# Mutating a minibinder against a bacterial metallopeptidase family protein

The target was a bacterial protein of the metallopeptidase family, or possibly one domain of it.

Target sequence: MAYRPRHDPISPEAFAQLVQQAIADLPPPYAKLMESIAVVVEEEPPAEVLRDLEMDSEDDLLGLYQGHSLADESFFRPGGEPPPQISIYRGPILRLCETPEEVIQEVYDTVVHELGHHVGLGDEEMPY

Its site combined a largely nonpolar helical surface with neighbouring loops and an acidic stretch near the C-terminus. The starting minibinder had 82 residues and met this site with an N-terminal loop and two helices.

Starting sequence: SPRKYNRGQVVGLEKVREIIAKYRKDYEELIKSGDIEKIEQVILVLAFMIFLYKEQGNPNYDDIIEQMEELKARYEELLAAQ

Predicted structure:
């Protein structure tokens, strides 16, 4: 029997540590890039975000990059613009995964995916 | 852009060359400007693309390495001229 309880033992605090570990596991140049990006963990994607992205289900959105990419940046960017932000959605990720090992891998893949947007890659260009 | 569940796709060599060409289009203007910070940023982007290719198990990133090394040489030249 492959019963897996609906309740996930991974607390919000433990999940945030997995996100921090994923960032730490990046090669050093990319860990440095992350210093300029606000990374937040949220339980669920807001309904407004899902509507703006025309998504049918919150379970389809594991993370979100908001901001301009490095490829779009001006040489003379004025101060005052907020930093880019990566949101990682705990609920959708936990619902997608069946084991803690799958959660760890999915968190890593999601962080790398959103960092790919920061460097100018579109969704179809990502390996994850 | 949002992350949708889309595992297993592999970035092809042709797509990588399009990405490099995107950064190369700005390349000559960047070299002429002498903007050390921006040159460093582009070096970091190219290194990230090499990282993605390695993650995919695709060894075909020599073109990316060549361009990154050219930018590194210019970067060092500009630092020495300060």
């Amino acid at each position: 029997m492959a019963y897996r309880p609906r309740h996930d033992p991974i607390s919000p605090e433990a999940f945030a540590q997995l996100v921090q570990q994923a960032i730490a596991d990046l090669p050093p140049p990319y860990a440095k890039l992350m210093e300029s990006i606000a990374v937040v963990v949220e339980e669920e994607p807001p309904a407004e975000v899902l509507r703006d992205l025309e998504m049918d289900s919150e379970d389809d959105l594991l993370g979100l990059y908001q901001g301009h990419s490095l490829a779009d940046e001006s040489f003379f960017r004025p101060g005052g613009e907020p930093p880019p932000q990566i949101s990682i959605y705990r609920g959708p990720i936990l619902r997608l995964c069946e084991t803690p090992e799958e959660v760890i891998q999915e968190v890593y893949d999601t962080v790398v995916h959103e960092l790919g947007h920061h460097v100018g890659l579109g969704d179809e260009e990502m390996p994850y | 852009s949002p992350r949708k569940y889309n595992r297993g796709q592999v970035v092809g060599l042709e797509k990588v060359r399009e990405i490099i060409a995107k950064y190369r289009k700005d390349y000559e203007e960047l070299i002429k400007s002498g903007d050390i910070e921006k040159i460093e940023q582009v070096i970091l982007v190219l290194a990230f693309m090499i990282f993605l290719y390695k993650e995919q198990g695709n060894p075909n990133y020599d073109d990316i390495i060549e361009q990154m090394e050219e930018l590194k040489a210019r970067y060092e030249e500009l630092l020495a001229a300060q």

Nothing here was measured; every structure and outcome was computed. All mutations were in the binder, and each design was compared with the best so far, called the working design.

## Design 1: aspartate in place of Leu52

Relative to the starting design, aspartate in place of Leu52 weakened the predicted interaction. This helix 2 leucine had rested against target Pro127, and the variant could not be placed reliably. A charged carboxylate probably made a poor partner for the nonpolar proline ring.

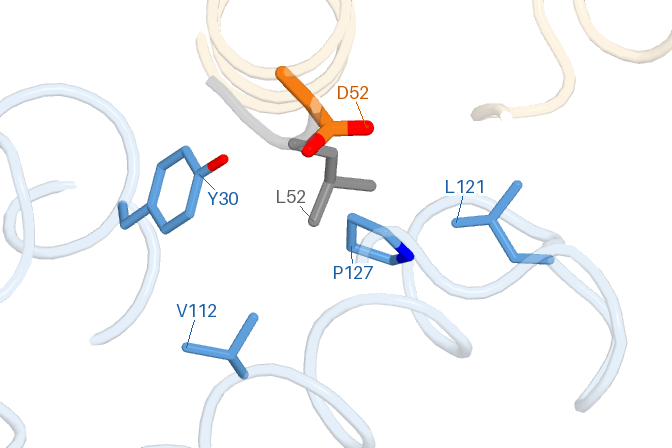
Aspartate in place of Leu52 near target Tyr30 and Pro127, with the old side chain gray, the new one orange and target residues blue. The close-ups each come from a single predicted structure, whose polar contacts are dashed; only those that persist from model to model count as bonds in the text.

## Design 2: tyrosine in place of Ser1, asparagine in place of Arg3

The binder carrying Tyr1 and Asn3 matched the working design in predicted binding and was not kept. Ser1 had touched target His117, whereas tyrosine only grazed target Glu106 and Asp109. Asparagine lost Arg3's salt bridge to target Glu106 and its contacts with target Tyr128, suggesting that these loop interactions contributed little.

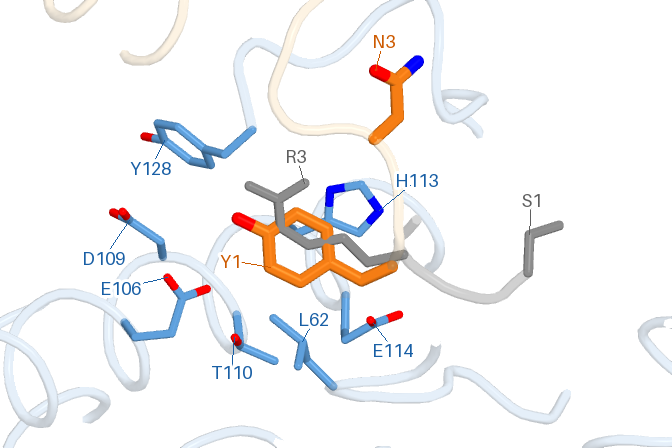
Tyr1 and Asn3 near target Glu106, Asp109 and Tyr128, with the old binder laid onto the new pose.

## Design 3: leucine in place of Pro2, methionine in place of Phe48

The Leu2 and Met48 variant was predicted to bind less tightly than the working design. Pro2 had touched target Leu61, while Phe48 in helix 2 had nestled among target Tyr30, Leu115, Gly116 and Val119. No dependable pose emerged. Flexible methionine may have filled that patch poorly, although the two mutations were not separated.

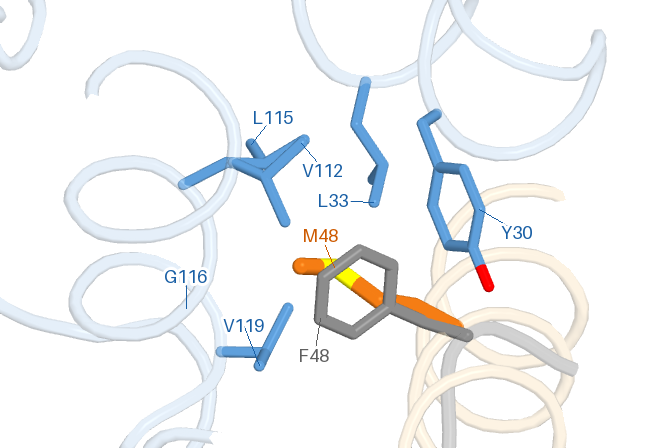
Methionine in place of Phe48 among target Tyr30, Leu115 and Val119.

## Design 4: tryptophan in place of Ala47, methionine in place of Leu52

Per the model, Trp47 with Met52 probably lowered affinity. In helix 2, Ala47 had lain against target Tyr30 and hydrogen-bonded to it through the backbone, while Leu52 had met target Pro127. The variant's placement was uncertain, so crowding by the much larger tryptophan was only one possible cause.

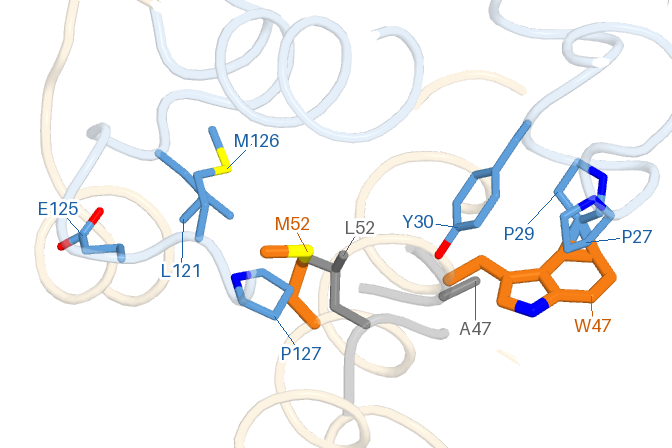
Trp47 and Met52 near target Pro29, Tyr30 and Pro127.

## Design 5: phenylalanine in place of Asp26, asparagine in place of Phe48

Relative to the working design, Phe26 with Asn48 made the computed interaction weaker. Asp26 in helix 1 had no lasting target contact, and the variant found no convincing pose. Putting a polar amide where Phe48 had covered target Leu115 and Val119 seemed the likelier problem.

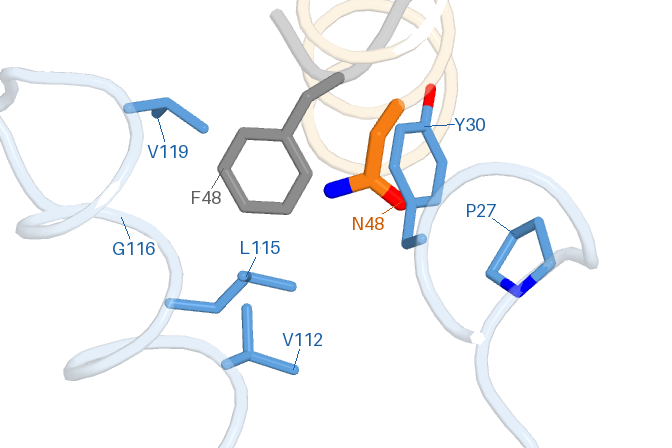
Asparagine in place of Phe48 near target Tyr30, Leu115 and Val119, with the variant laid onto the earlier pose.

## Design 6: valine in place of both Lys15 and Phe48

The binder carrying both valines roughly equalled the working design in modelled binding and was set aside. Val15 in helix 1 leaned on target Glu125, which lysine had only brushed. Val48 met target Pro29, Tyr30, Leu33 and Val119, but no longer Leu115 or Gly116. The pose shifted, bringing binder Gln41 to target Leu70 and moving binder Ile19 from target Leu121 to Ala71. Repacking may have compensated for the smaller nonpolar side chain at position 48.

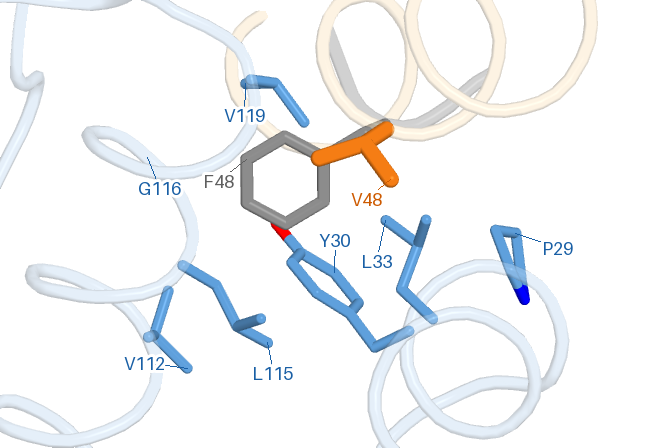
Valine in place of Phe48 among target Pro29, Tyr30, Leu33 and Val119.

## Design 7: arginine in place of Lys4, glutamine in place of Phe51

The Arg4 and Gln51 variant was expected to bind more tightly, and it became the working design. Arg4 formed a salt bridge to target Glu106 that lysine had lacked. Gln51 in helix 2 kept the contacts with target Pro27 and Tyr30 and added Pro29. Nearby, binder Phe48 reached target Leu33, although it and binder Ala47 lost their backbone hydrogen bonds to target Tyr30. Slimmer glutamine may have let the helix settle better, but either mutation could have contributed.

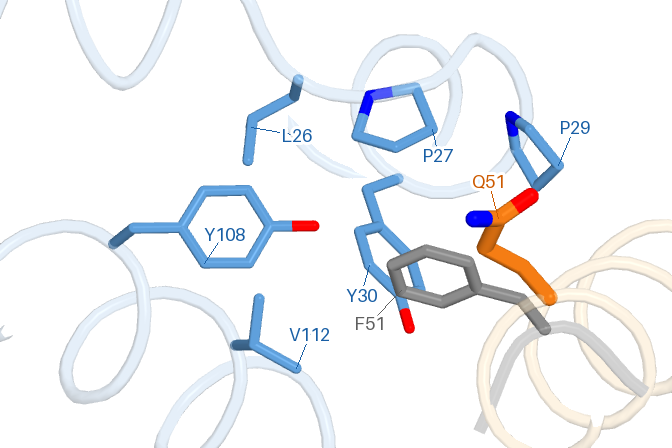
Glutamine in place of Phe51 beside target Pro27, Pro29 and Tyr30.

## Design 8: tyrosine in place of Gln51

According to the model, tyrosine in place of Gln51 sharply lowered affinity. Glutamine had fitted against target Pro27, Pro29 and Tyr30, whereas tyrosine left the pose unresolved. Since phenylalanine had been accommodated earlier, the ring with its added hydroxyl perhaps exceeded the available room.

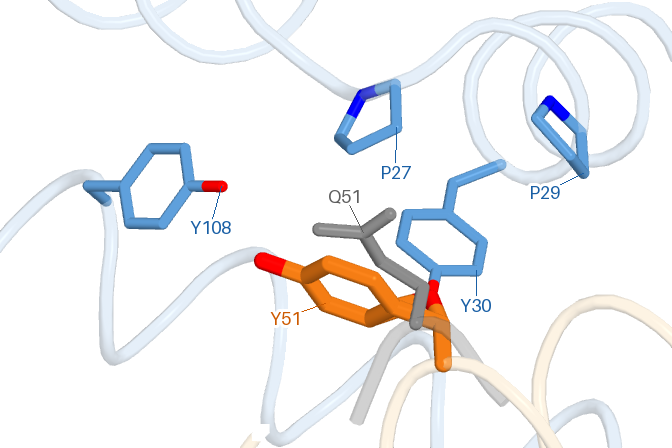
Tyrosine in place of Gln51 near target Pro27, Pro29, Tyr30 and Tyr108.

## Design 9: lysine in place of both Arg4 and Gln9

Compared with the working design, these two loop lysines made the predicted interaction neither stronger nor weaker, and neither was kept. Position 4 traded its salt bridge with target Glu106 for one with Asp123 and touched target Met55. Lys9 lost glutamine's hydrogen bond to the target Glu124 backbone and only skimmed target Pro127. The loop apparently could exchange partners at little cost.

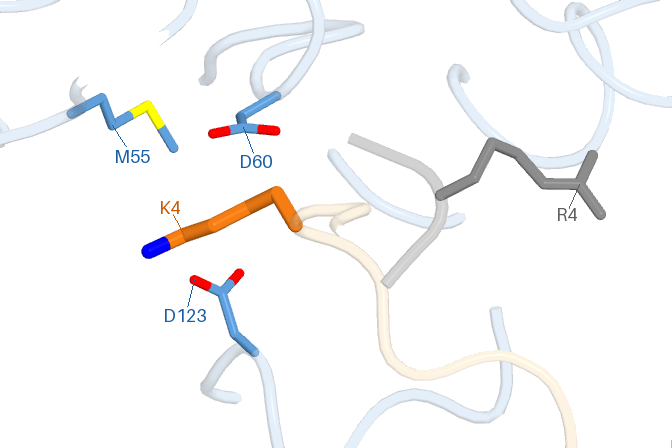
Lysine in place of Arg4 near target Met55 and Asp123, with the old binder laid onto the new pose.

## Design 10: glutamate in place of Arg4, phenylalanine in place of Gln51

The binder carrying Glu4 and Phe51 underperformed the working design in predicted binding. Glu4 lost the salt bridge to target Glu106. Phe51 touched target Pro27, Tyr30 and Val112 but gave up Pro29, and binder Leu52 lost a backbone hydrogen bond to target Tyr30. Charge repulsion, the returning ring or both could have been responsible.

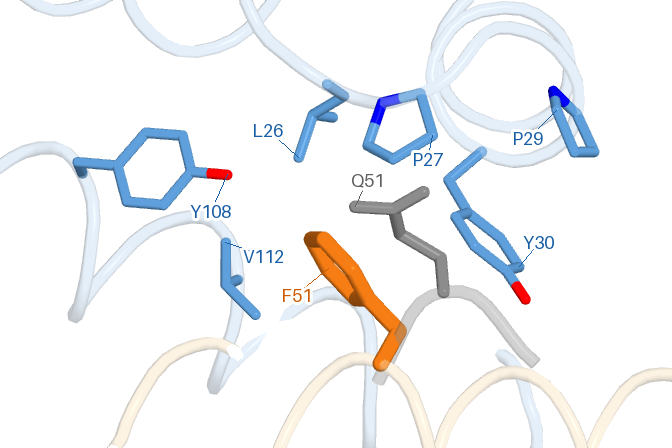
Phenylalanine in place of Gln51 near target Pro27, Tyr30 and Val112.

## Design 11: methionine in place of Gln9

Taken alone, methionine in place of Gln9 was predicted to leave binding about as tight, so glutamine stayed. The hydrogen bond to the target Glu124 backbone gave way to a glancing contact with target Pro127, while binder Val42 picked up target Phe75. That hydrogen bond again appeared dispensable.

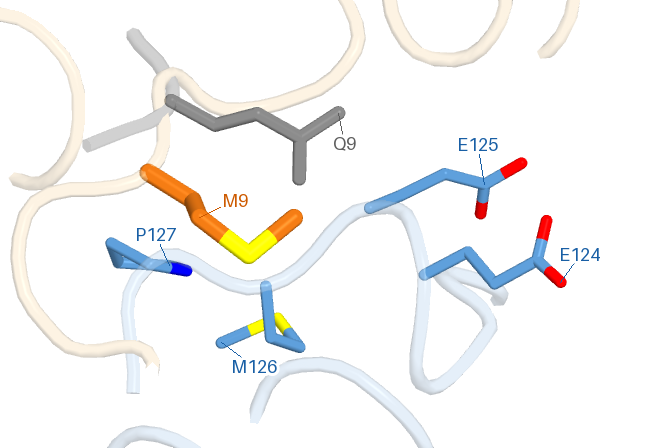
Methionine in place of Gln9 near target Glu124 and Pro127.

## Design 12: methionine in place of Glu55

Per the model, methionine in place of Glu55 probably reduced affinity. This helix 2 glutamate had lain against target Tyr30 and hydrogen-bonded to both it and target Tyr108. Methionine is a poor hydrogen-bond acceptor, which may explain why no reliable pose remained.

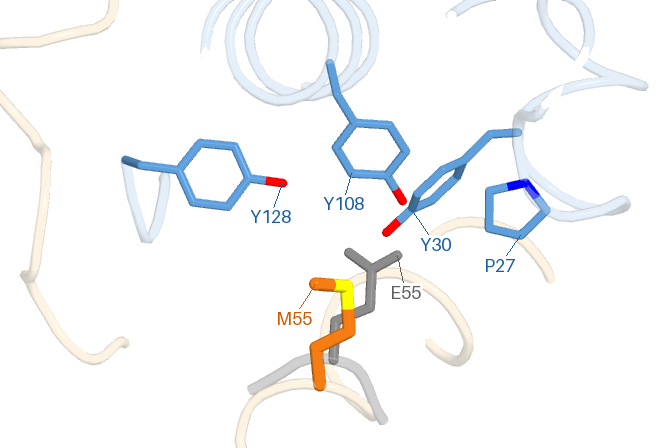
Methionine in place of Glu55 near target Tyr30 and Tyr108, with the variant laid onto the earlier pose.

## Design 13: lysine in place of Ser1, leucine in place of Glu55

Relative to the working design, Lys1 with Leu55 made the modelled interaction far weaker. Ser1 had merely brushed target Asp123, whereas Glu55 had engaged two target tyrosines. The complex was poorly defined, consistent with a need for polar contacts at position 55, though Lys1 could have added to the loss.

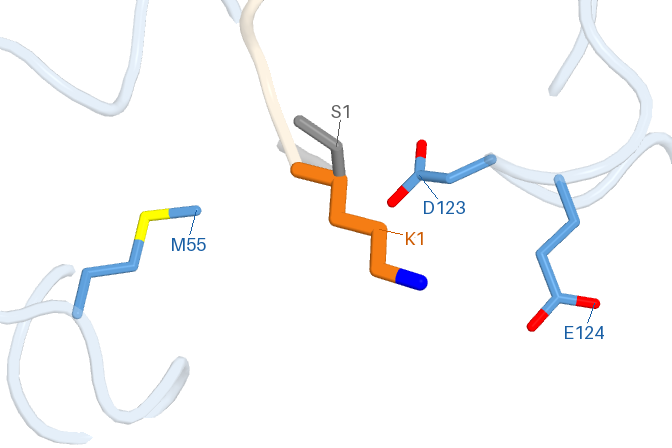
Lysine in place of Ser1 near target Met55, Asp123 and Glu124.

## Design 14: isoleucine in place of Pro2

The binder carrying isoleucine in place of Pro2 matched the working design in computed binding, and proline was retained. Both residues rested on target Met55, so either nonpolar side chain seemed adequate for this loop contact.

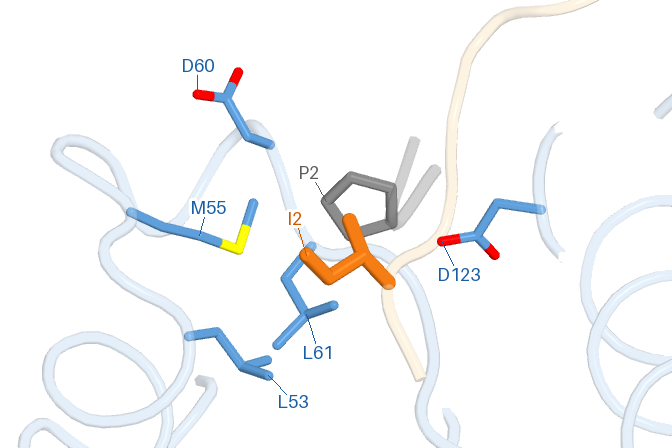
Isoleucine in place of Pro2 near target Met55 and Leu61.

## Design 15: leucine in place of Ile19, glutamate in place of Gln41

The Leu19 and Glu41 variant was predicted to bind more tightly, and both mutations were carried forward. Leu19 in helix 1 kept the contact with target Leu121 and added Gly120. Glu41 in helix 2 only grazed target Leu70, as glutamine had. Leucine's different branching may have suited the target loop, but its effect was not isolated.

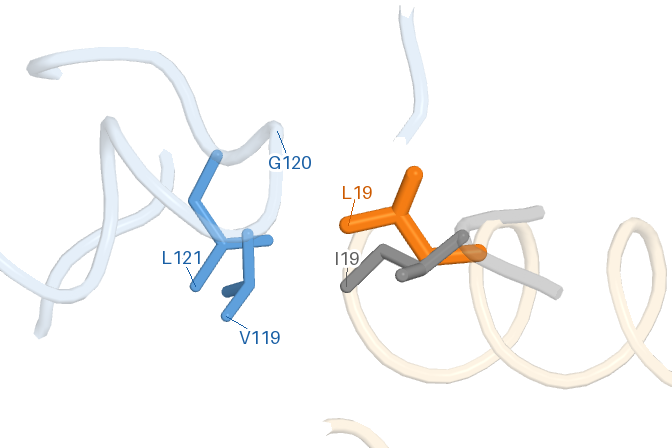
Leucine in place of Ile19 beside target Val119, Gly120 and Leu121.

## Design 16: isoleucine in place of Lys38, tryptophan in place of Gln51

In the model, Ile38 with Trp51 greatly lowered affinity. Lys38 in helix 2 had scarcely reached target Leu70, while Gln51 had sat against target Pro27, Pro29 and Tyr30. No trustworthy pose was found. The result echoed tyrosine at position 51 and suggested excess bulk there, without clearing Ile38.

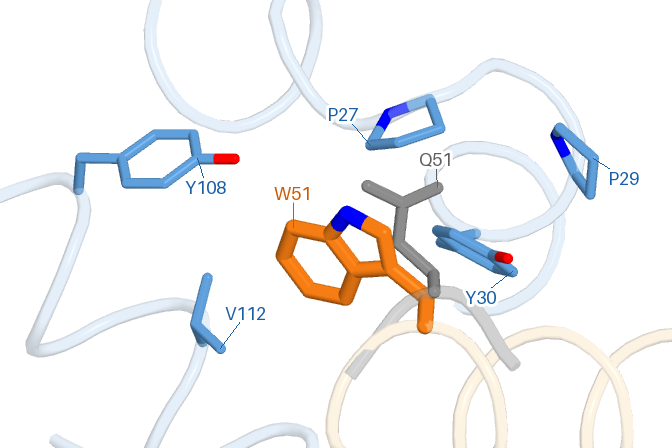
Tryptophan in place of Gln51 near target Pro27, Pro29 and Tyr30.

## Design 17: proline in place of Val10

Relative to the working design, proline in place of Val10 made the predicted interaction far stronger, and it was adopted. Neither residue made a steady target contact. However, binder Val11 gained packing against target Glu125 and Pro127, and the backbone of binder Glu14 hydrogen-bonded to target Glu125. Meanwhile, binder Leu19 eased away from target Gly120 and Leu121, and binder Gln51 from target Pro29. Proline restricts backbone rotation and may have held the loop in a shape suited to the target's C-terminal stretch.

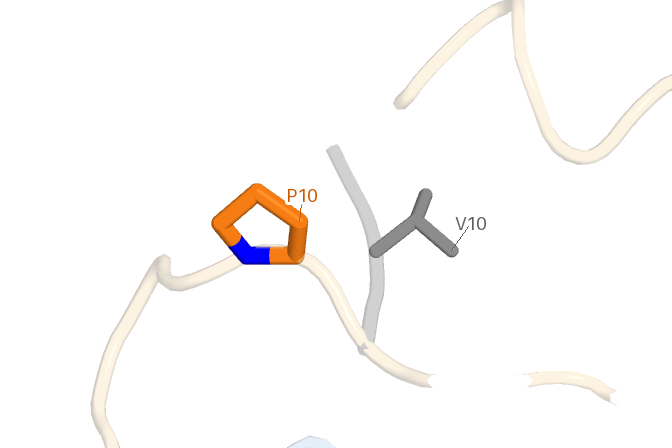
Proline in place of Val10, with no target residue close enough to be drawn.

## Design 18: tyrosine in place of Leu19, glycine in place of Lys38

The binder carrying Tyr19 and Gly38 fell short of the working design in predicted binding. Tyrosine firmed up leucine's light contacts with target Ala71, Gly120 and Leu121 and hydrogen-bonded to the target Val119 backbone. Gly38 lost a faint contact with target Leu70. Binder Glu14 and Lys15 lost their backbone hydrogen bonds to target Glu125, and binder Val16 its packing there. The larger ring may have displaced helix 1, or glycine may have loosened helix 2.

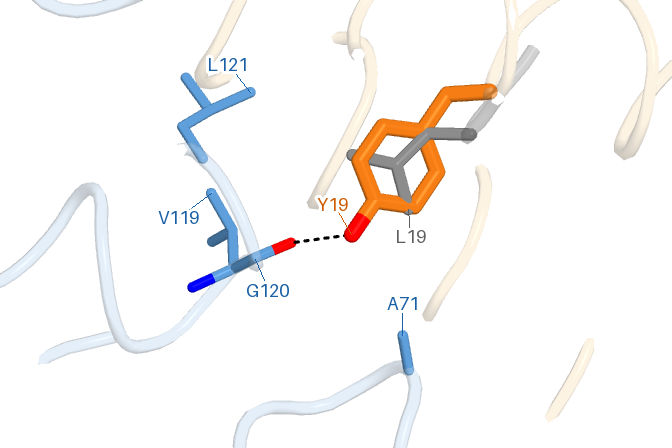
Tyrosine in place of Leu19 near target Ala71, Val119, Gly120 and Leu121.

## The final design

Design 17 was the best overall, with a confidently modelled interface and far better predicted binding than the start. It carried Arg4, Pro10, Leu19, Glu41 and Gln51.

Final sequence: SPRRYNRGQPVGLEKVRELIAKYRKDYEELIKSGDIEKIEEVILVLAFMIQLYKEQGNPNYDDIIEQMEELKARYEELLAAQ

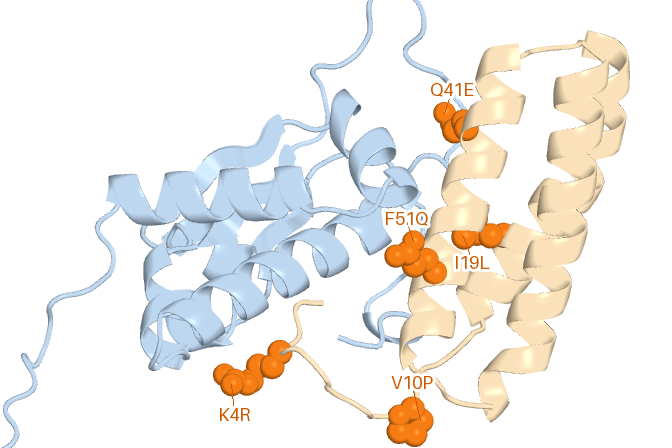
The final complex, with the target pale blue, the binder pale orange and side chains that differ from the start as orange spheres.

## What this target wanted from a binder

The predictions favored a nonpolar face on helix 2. Binder Leu44, Val45, Ala47 and Phe48 covered the patch around target Pro29, Tyr30, Leu33 and Val119, while binder Leu52 met target Met126, Pro127 and Tyr128. Beside that face they favored polar residues: modestly sized glutamine at position 51 and hydrogen-bonding glutamate at 55, although the latter's tyrosine contacts did not persist in the final model.

They also favored proline at position 10, which apparently helped binder Val11 and the start of helix 1 gather around target Glu125. Leucine at 19 and glutamate at 41 were supported only as a pair, and the first few loop positions accepted several changes.

The clearest things to avoid were aspartate at 52, tyrosine at 51 and methionine at 55, each of which lowered predicted binding alone. Paired mutations also cast doubt on other aromatic rings at 51, leucine at 55, tryptophan at 47, and methionine or asparagine at 48, where valine was tolerated in a shifted pose. Extra contact at position 19 was not favored when it came with lost interactions at target Glu125.